# Mutations in a minibinder against an Adlercreutzia response regulator

The target is a response regulator transcription factor from Adlercreutzia, or possibly one domain of it.

Target sequence: MAAVAVIAIVTLLVLNKREIDERWGLAFLGKRATEEDERSRLAHRCAEVATRGRLTPREGEVLELLAEGKSLSGVASELIIAEGTAKAHTRHIYEKLGINTRQELLDLLMAES

Starting binder sequence: SEEDKALEQEIEDFKNNLQTKKNLQKKLRRTEKKVAETGSPALAERAELQRILLRVYRKGLIESRKKIREGKRRRAAAAA

A model of the two together, with the target as the first chain:
């Protein structure tokens, strides 16, 4: 029996199975990985900005929540602190970064490092 | 009241975040145009971060709107 024909059949079976597994696996894992990758990219960028601004660890946590679009009440709820404390942290973060607004914070995050 | 004060703060935050989202959309369009013109990998990475932020803000605005609707309903019920 021709060995070339056996190799071709086995190759086609392997390629089809691998392609199907990759397509199904890539679609499912790609969706989850995209969401985790997005969160990781944002968190990493926030950490770079926090380091450059010499933010305290607590200010870094507030920075990340602000970058995620949380309101002051959302920050306060997430960190289990008073809204006045969250507002003070936000003010201190802005002072250290030399900015005045959330839009300026986002511009800083989006700037190349 | 404290509930009224919290509702007004949420409304103000919503307005600010809505403006922020609109500004992000403008910036994303500008960055995408530059990527199309230059093919710059660095600009493509910036556009990706802008898209991530835009998705985050859209989700946050939806949640904030729900909180505002609930707060207004509670205020109306208390006034009756």
């Amino acid at each position: 029996m021709a060995a070339v024909a056996v190799i071709a059949i086995v190759t086609l079976l392997v390629l089809n199975k691998r392609e199907i597994d990759e397509r199904w696996g890539l679609a499912f894992l790609g969706k989850r990985a995209t969401e985790e990758d997005e969160r990781s990219r944002l968190a990493h960028r926030c950490a770079e900005v926090a380091t450059r601004g010499r933010l305290t660890p607590r200010e870094g946590e507030v920075l990340e929540l602000l970058a995620e679009g949380k309101s002051l009440s959302g920050v306060a709820s997430e960190l289990i602190i008073a809204e006045g404390t969250a507002k003070a942290h936000t003010r201190h973060i802005y002072e250290k970064l030399g900015i005045n607004t959330r839009q300026e914070l986002l511009d800083l995050l989006m700037a190349e490092s | 009241s404290e509930e009224d004060k919290a509702l007004e703060q949420e409304i103000e935050d919503f307005k600010n975040n809505l403006q922020t989202k609109k500004n992000l959309q403008k910036k994303l369009r500008r960055t995408e145009k530059k990527v199309a013109e230059t093919g710059s990998p660095a600009l493509a990475e910036r556009a990706e971060l802008q898209r991530i932020l835009l998705r985050v803000y859209r989700k946050g605005l939806i949640e904030s709107r729900k909180k505002i609707r609930e707060g207004k309903r509670r205020r109306a019920a208390a006034a009756a």

All structures and outcomes described here come from computation, not from experiment.

Step 1. There is reason to expect that mutating binder Tyr57 to Phe makes binding much stronger. Both rings, on the binder's second helix, lie against target Gly69, Arg102 and Leu106, but only tyrosine hydrogen-bonds to the target's Leu66 backbone. Burying the hydroxyl may cost more than that bond repays. The first helix also gains contacts with target Leu72, Arg102 and Gln103. Phe57 is kept.

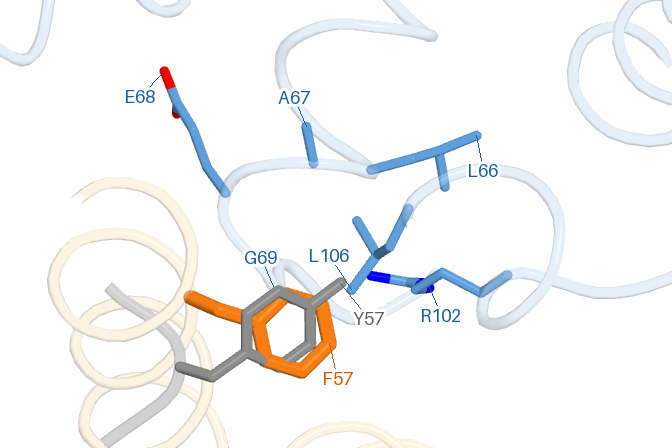
Tyr57 to Phe beside target Leu66, Gly69, Arg102 and Leu106, with the old side chain gray, the new one orange and target residues blue. In every panel, a dashed line is a polar contact in that particular model; some don't hold up in repeat predictions, and the text doesn't count them.

Step 2. The variant with Thr20 to Lys and Leu53 to Pro is predicted to be far less able to bind than the best design so far. Binder Thr20 had touched target Gln103 and Leu106, and binder Leu53 target Leu42 and Met110; the variant cannot be placed reliably. Proline plausibly disrupts the second helix, though lysine may share the blame. Neither is retained.

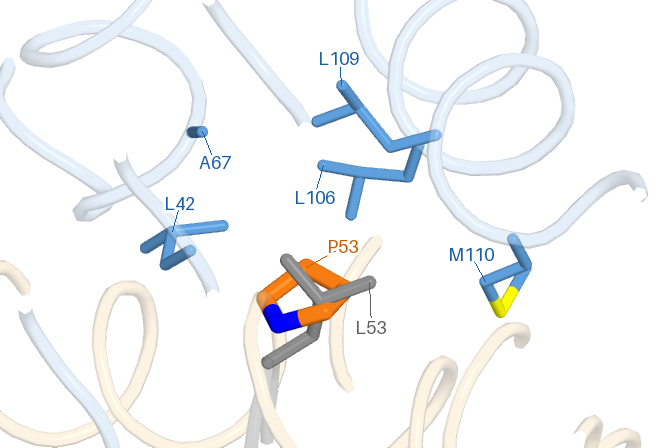
Leu53 to Pro, overlaid on the earlier pose, near target Leu42 and Met110.

Step 3. Assuming the binder acquires Arg46 to Leu and Gly60 to Asn, the modelled complex will be about as stable as before. On the second helix, Leu46 settles against target Met110, which arginine only grazed. Asn60, like glycine, bonds to the target's Glu68 backbone, and also reaches Gly69 and Lys70. Losses elsewhere, including binder Glu63's salt bridge to target Lys70, may offset these gains. Both mutations are dropped.

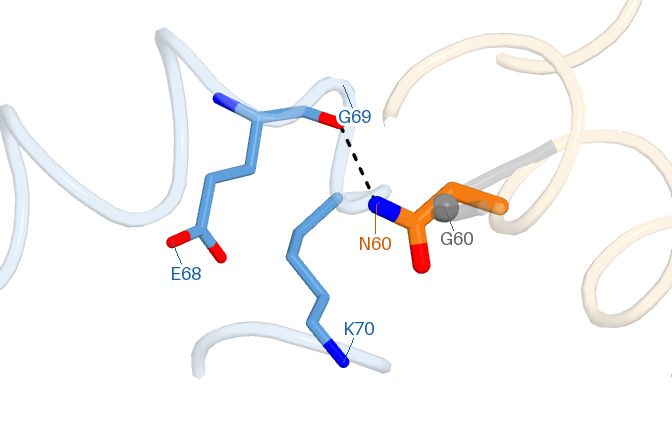
Gly60 to Asn with target Glu68, Gly69 and Lys70.

Step 4. Mutating Leu24 to Asp in the binder's first helix is expected to weaken binding. Leucine makes a nonpolar contact with target Met110, whereas aspartate hydrogen-bonds to target Gln103 and sits near Asp107. Lost packing and repulsion between the carboxylates probably outweigh the new bond, and Leu24 stays.

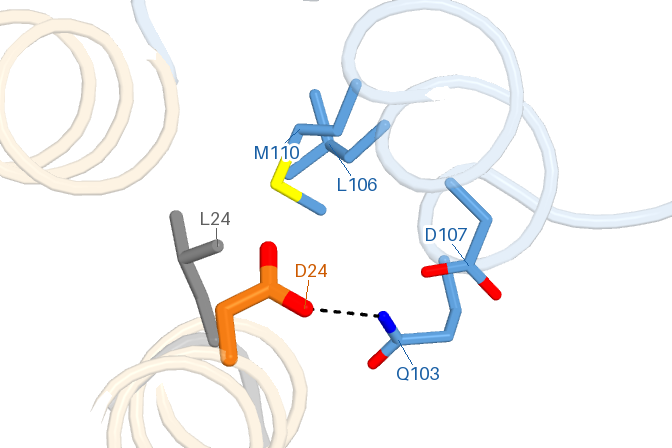
Leu24 to Asp among target Gln103, Leu106, Asp107 and Met110.

Step 5. The Asn17 to Asp variant is predicted to leave this binder less able to bind. This first-helix position trades a hydrogen bond with target Arg102 for a salt bridge, which looks favorable in isolation. However, binder Glu10 and Asp13 lose contacts in the target's Ser71–Leu72 segment, perhaps the greater cost. Asn17 remains.

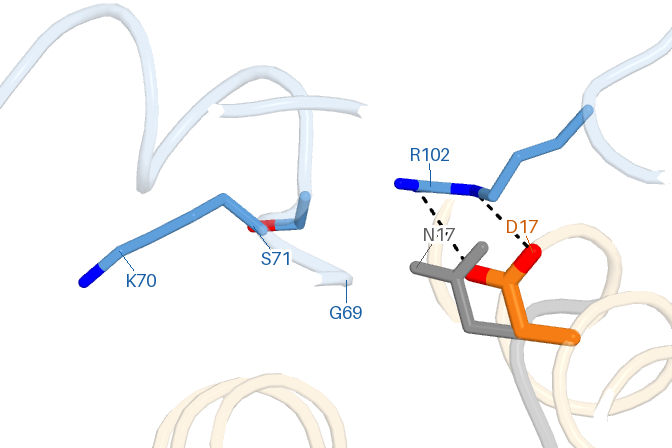
Asn17 to Asp near target Ser71 and Arg102.

Step 6. If the binder acquires Ile52 to Ala, the computed stability of the complex is about unchanged. On the second helix, isoleucine touches target Glu38 and Arg41, while alanine reaches only Glu38. Binder Leu49 takes up contact with target Arg41, which may compensate. The mutation is not adopted.

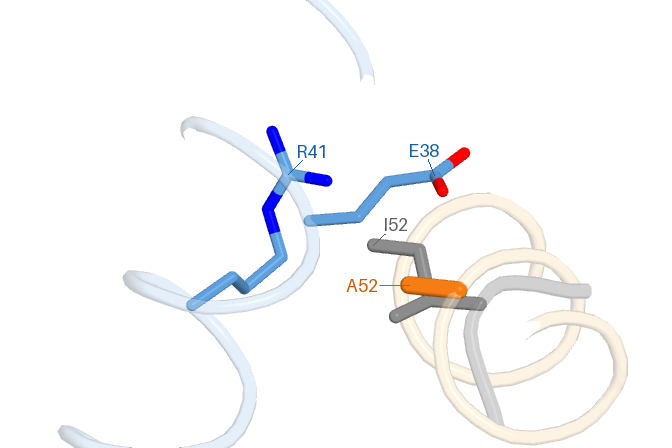
Ile52 to Ala with target Glu38 and Arg41.

Step 7. There is reason to expect that binder Asn23 to His makes binding neither stronger nor weaker. This first-helix residue still rests against target Gln103, but its hydrogen bond moves from there to target Asp107, which the ring also touches. The exchange appears roughly even, and Asn23 is left in place.

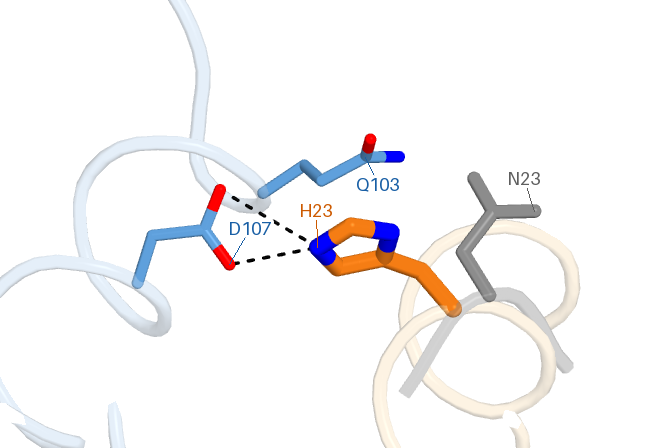
Asn23 to His beside target Gln103 and Asp107.

Step 8. Together, Asn23 to Asp and Glu63 to Ser are predicted to leave the binder much less able to bind. Asp23 gives up the hydrogen bond and most contact with target Gln103, while the short, neutral Ser63 loses the second helix's salt bridge to target Lys70. Binder Lys67 also releases target Ser73. Either mutation could be responsible, and both are discarded.

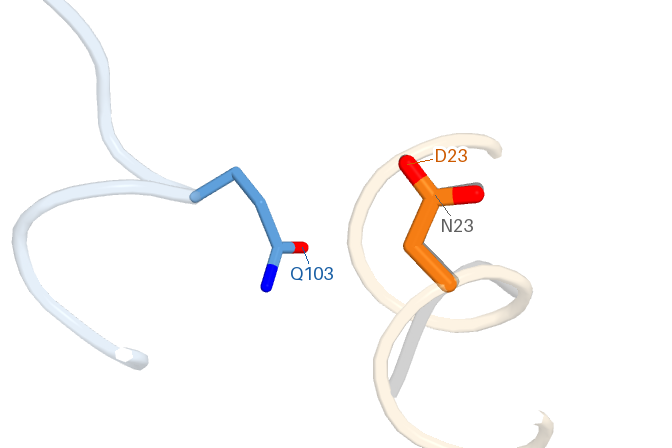
Asn23 to Asp with target Gln103.

Step 9. Assuming the binder acquires Phe57 to Leu, the modelled complex will be far less stable. Leucine retains contact with target Leu106 but not Gly69 or Arg102, and the backbone hydrogen bond between binder Gly60 and target Glu68 disappears. The site seems to need the reach and flat face of a ring as well as hydrophobicity. Phe57 stays.

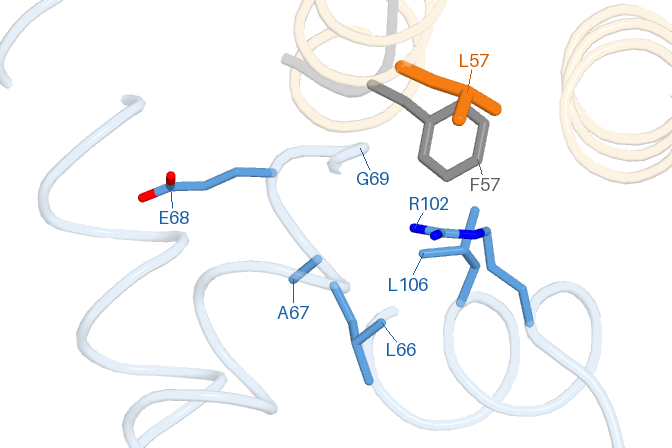
Phe57 to Leu among target Glu68, Gly69, Arg102 and Leu106.

Step 10. Mutating Arg55 to Glu in the binder's second helix is expected to make binding much weaker. Arginine forms a salt bridge with target Glu38, which glutamate scarcely contacts, presumably because like charges repel. Binder Thr20 also loses its hold on target Gln103 and Leu106. Arg55 is retained.

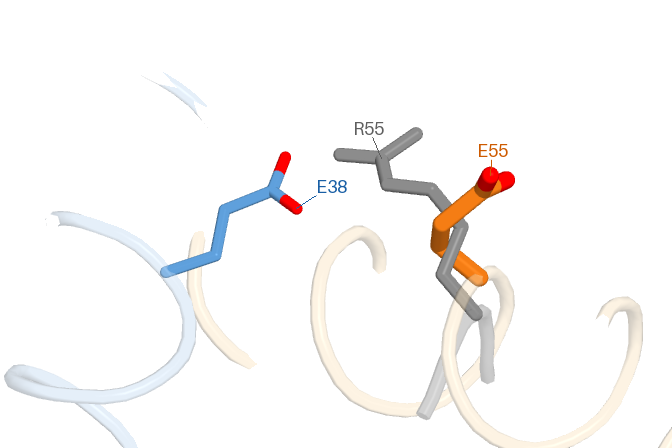
Arg55 to Glu with target Glu38.

Step 11. The variant with Leu53 to Phe and Val56 to Leu is predicted to be better able to bind. Binder Phe53 keeps leucine's contacts with target Leu42 and Met110 and adds Arg45, Leu106 and Leu109. One helical turn along, binder Leu56 still touches target Leu42 but exchanges Glu68 for Glu38 and Arg39. The larger nonpolar side chains probably fill this surface more completely, though their contributions cannot be separated. Both join the best design so far.

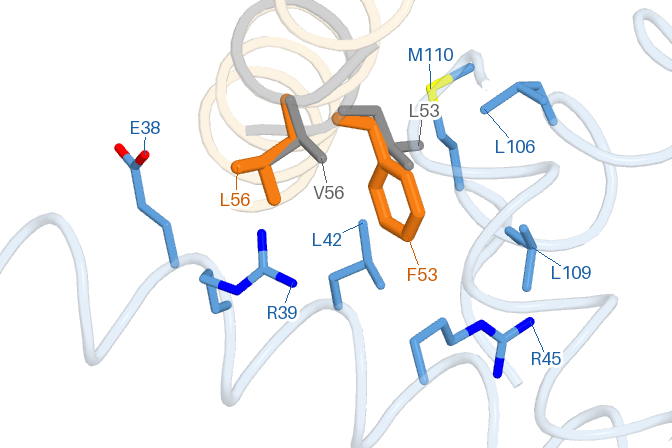
Leu53 to Phe and Val56 to Leu with target Glu38, Arg39, Leu42, Arg45, Leu106, Leu109 and Met110.

Step 12. With Lys21 to Tyr, Leu56 to Phe and Gly60 to Gln in the binder, the complex is computed to be far less stable. Position 21, on the first helix, has no lasting target contact either way. Phe56 swaps target Glu38 for Glu68, and Gln60 touches target Gly69 and Lys70 but forfeits the backbone bond to Glu68. The added bulk may shift the binder, whose Glu10 and Asp13 also lose hydrogen bonds. None is kept.

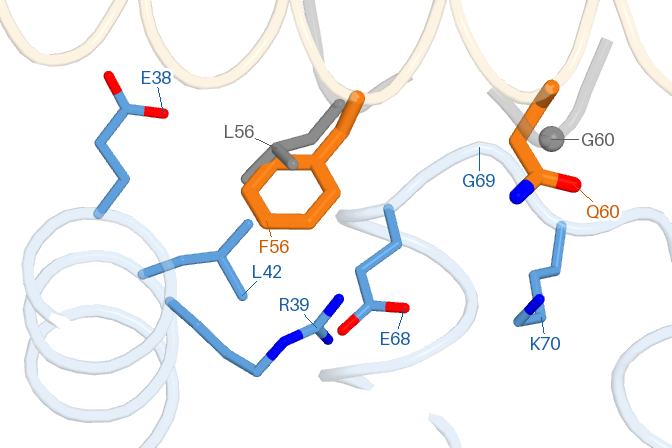
Leu56 to Phe and Gly60 to Gln near target Glu38, Leu42, Glu68 and Lys70.

Step 13. There is reason to expect that Lys21 to Tyr, Asn23 to His and Arg46 to Leu together strengthen binding. Binder His23 again hydrogen-bonds to target Asp107 instead of Gln103. Binder Leu46 lies against target Ala111 and Glu112, where arginine only brushed the latter, and binder Gln50 gains a bond to the target's Met110 backbone. Tyr21 has no consistent target partner. Since His23 alone was neutral in step 7, the gain may depend on the combination or on the mutations of step 11. All three are carried forward.

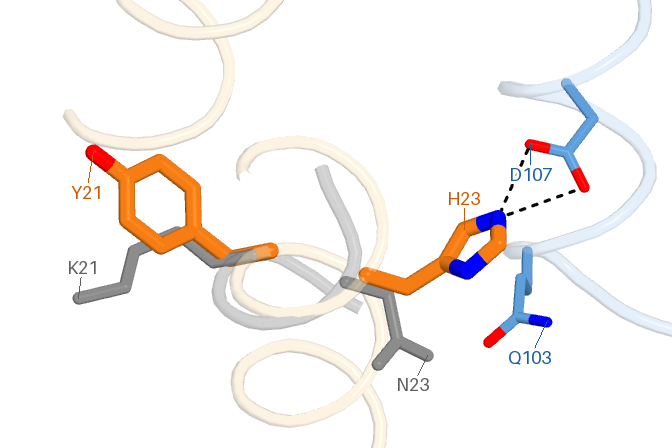
Asn23 to His and Lys21 to Tyr, shown with target Gln103 and Asp107.

Step 14. The variant with Thr20 to Ser and Phe57 to Ser is predicted to be much less able to bind. Binder Ser20 replaces packing against target Gln103 with a bond to its backbone and a contact with Arg102. Binder Ser57 hydrogen-bonds to target Arg102, but the ring's packing against Gly69, Arg102 and Leu106 is gone. Step 9 suggests that this is the main loss. Neither mutation is adopted.

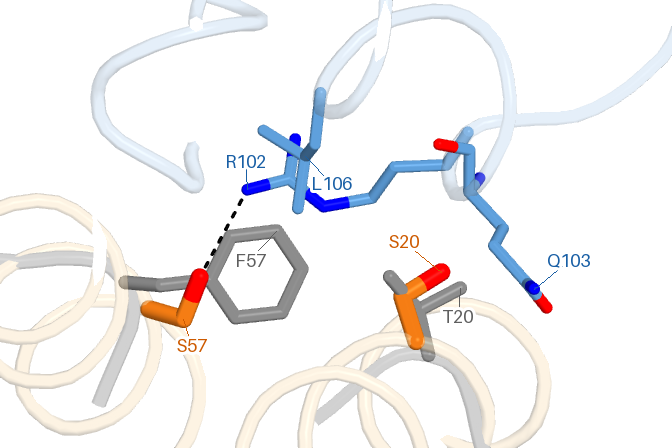
Phe57 to Ser and Thr20 to Ser near target Arg102, Gln103 and Leu106, with the old binder overlaid on the new pose.

Step 15. Assuming the binder acquires Asp13 to Tyr and Leu56 to Ile, the modelled complex will be less stable. Tyr13 touches target Ser71 and Leu72 but lacks aspartate's hydrogen bond to the Leu72 backbone. The β-branched Ile56 contacts target Glu68 in place of Glu38, and binder Gly60 and Lys67 lose their hydrogen bonds. These polar losses may explain the decline, and the pair is dropped.

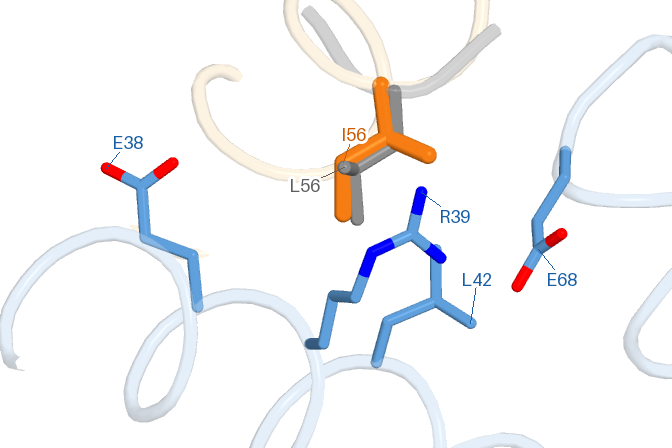
Leu56 to Ile among target Glu38, Arg39, Leu42 and Glu68.

Step 16. Combining binder Glu10 to Met, Thr20 to Glu and Phe53 to Asp is expected to weaken binding greatly. No reliable bound arrangement emerges. Previously, Glu10 bonded to target Ser71 and Ser73, Thr20 touched target Gln103, and Phe53 covered a patch including target Leu42, Ala67, Leu109 and Met110. A charge on that nonpolar patch is a likely cause, though not an isolated one. All three are discarded.

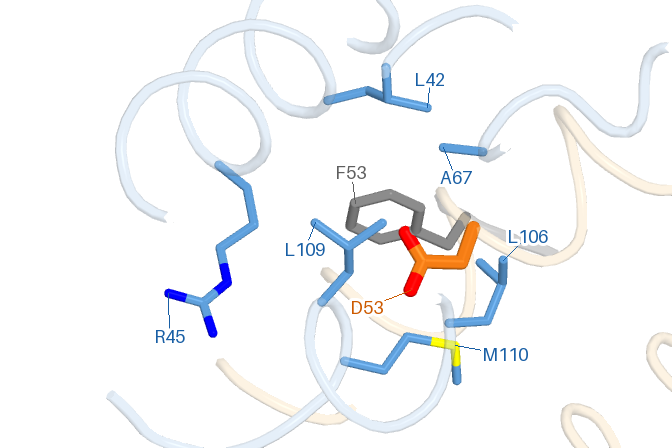
Phe53 to Asp, overlaid on the earlier pose, with target Leu42, Ala67, Leu109 and Met110.

Step 17. Leu56 to Asp with Phe57 to Tyr is predicted to leave the binder less able to bind. Asp56 still touches target Leu42, but loses Glu38 and Arg39 and brings its negative charge near target Glu68. Tyr57 keeps phenylalanine's contacts and adds target Glu68, yet was the less favored ring in step 1. Both mutations may contribute, and neither is kept.

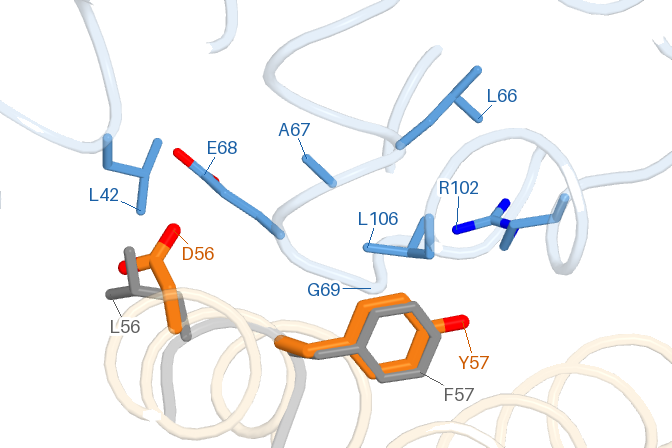
Phe57 to Tyr and Leu56 to Asp near target Leu42, Glu68 and Arg102, with the old binder overlaid on the new pose.

Step 18. If the binder acquires Asp13 to Asn and Lys59 to Arg, the complex is expected to be less stable. Asn13 loses the bond to the target's Leu72 backbone and hardly reaches Ser71. On the second helix, Arg59 lacks lysine's salt bridge to target Glu35 while staying near the like-charged target Arg39. Even conservative exchanges can apparently upset polar pairings, and both are set aside.

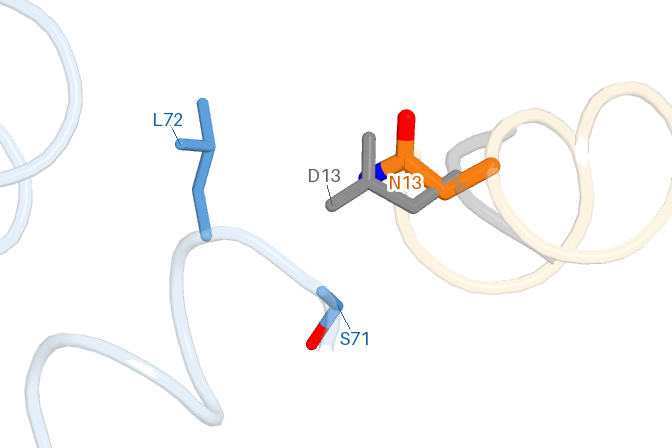
Asp13 to Asn beside target Ser71 and Leu72.

The best design overall comes from step 13 and is predicted to bind far better than the starting binder, through a confidently modelled interface. It carries Lys21 to Tyr, Asn23 to His, Arg46 to Leu, Leu53 to Phe, Val56 to Leu and Tyr57 to Phe.

Final binder sequence: SEEDKALEQEIEDFKNNLQTYKHLQKKLRRTEKKVAETGSPALAELAELQRIFLRLFRKGLIESRKKIREGKRRRAAAAA

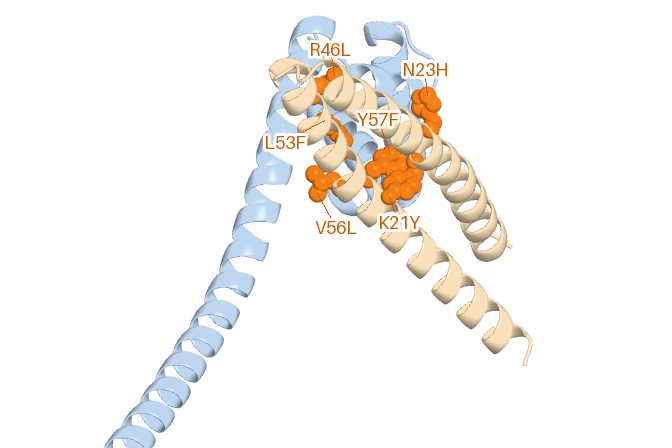
The final complex, with the target pale blue, the binder pale orange and side chains that differ from the start as orange spheres.

The predictions favor a nonpolar core on the binder's second helix. The clearest preference is for Phe57, over tyrosine or leucine, against target Gly69, Arg102 and Leu106. Binder Phe53 and Leu56 are favored as a pair around target Leu42, and Leu24 from the first helix covers target Leu106 and Met110. Binder Tyr21, His23 and Leu46 are supported only as a group, while position 52 tolerates alanine.

Around this core, the predictions favor matched polar side chains, notably binder Arg55 opposite target Glu38 and a neutral Asn17 beside target Arg102. Combined mutations suggest, less firmly, keeping binder Asp13 for the target's Leu72 backbone, Lys59 for target Glu35 and Glu63 for target Lys70, along with position 60's bond to the target's Glu68 backbone. The models argue against acidic residues at binder positions 17, 24 and 55, and probably against aspartate at 23, 53 or 56 and proline at 53. A new hydrogen bond or salt bridge is generally best avoided when it costs existing packing or neighboring bonds.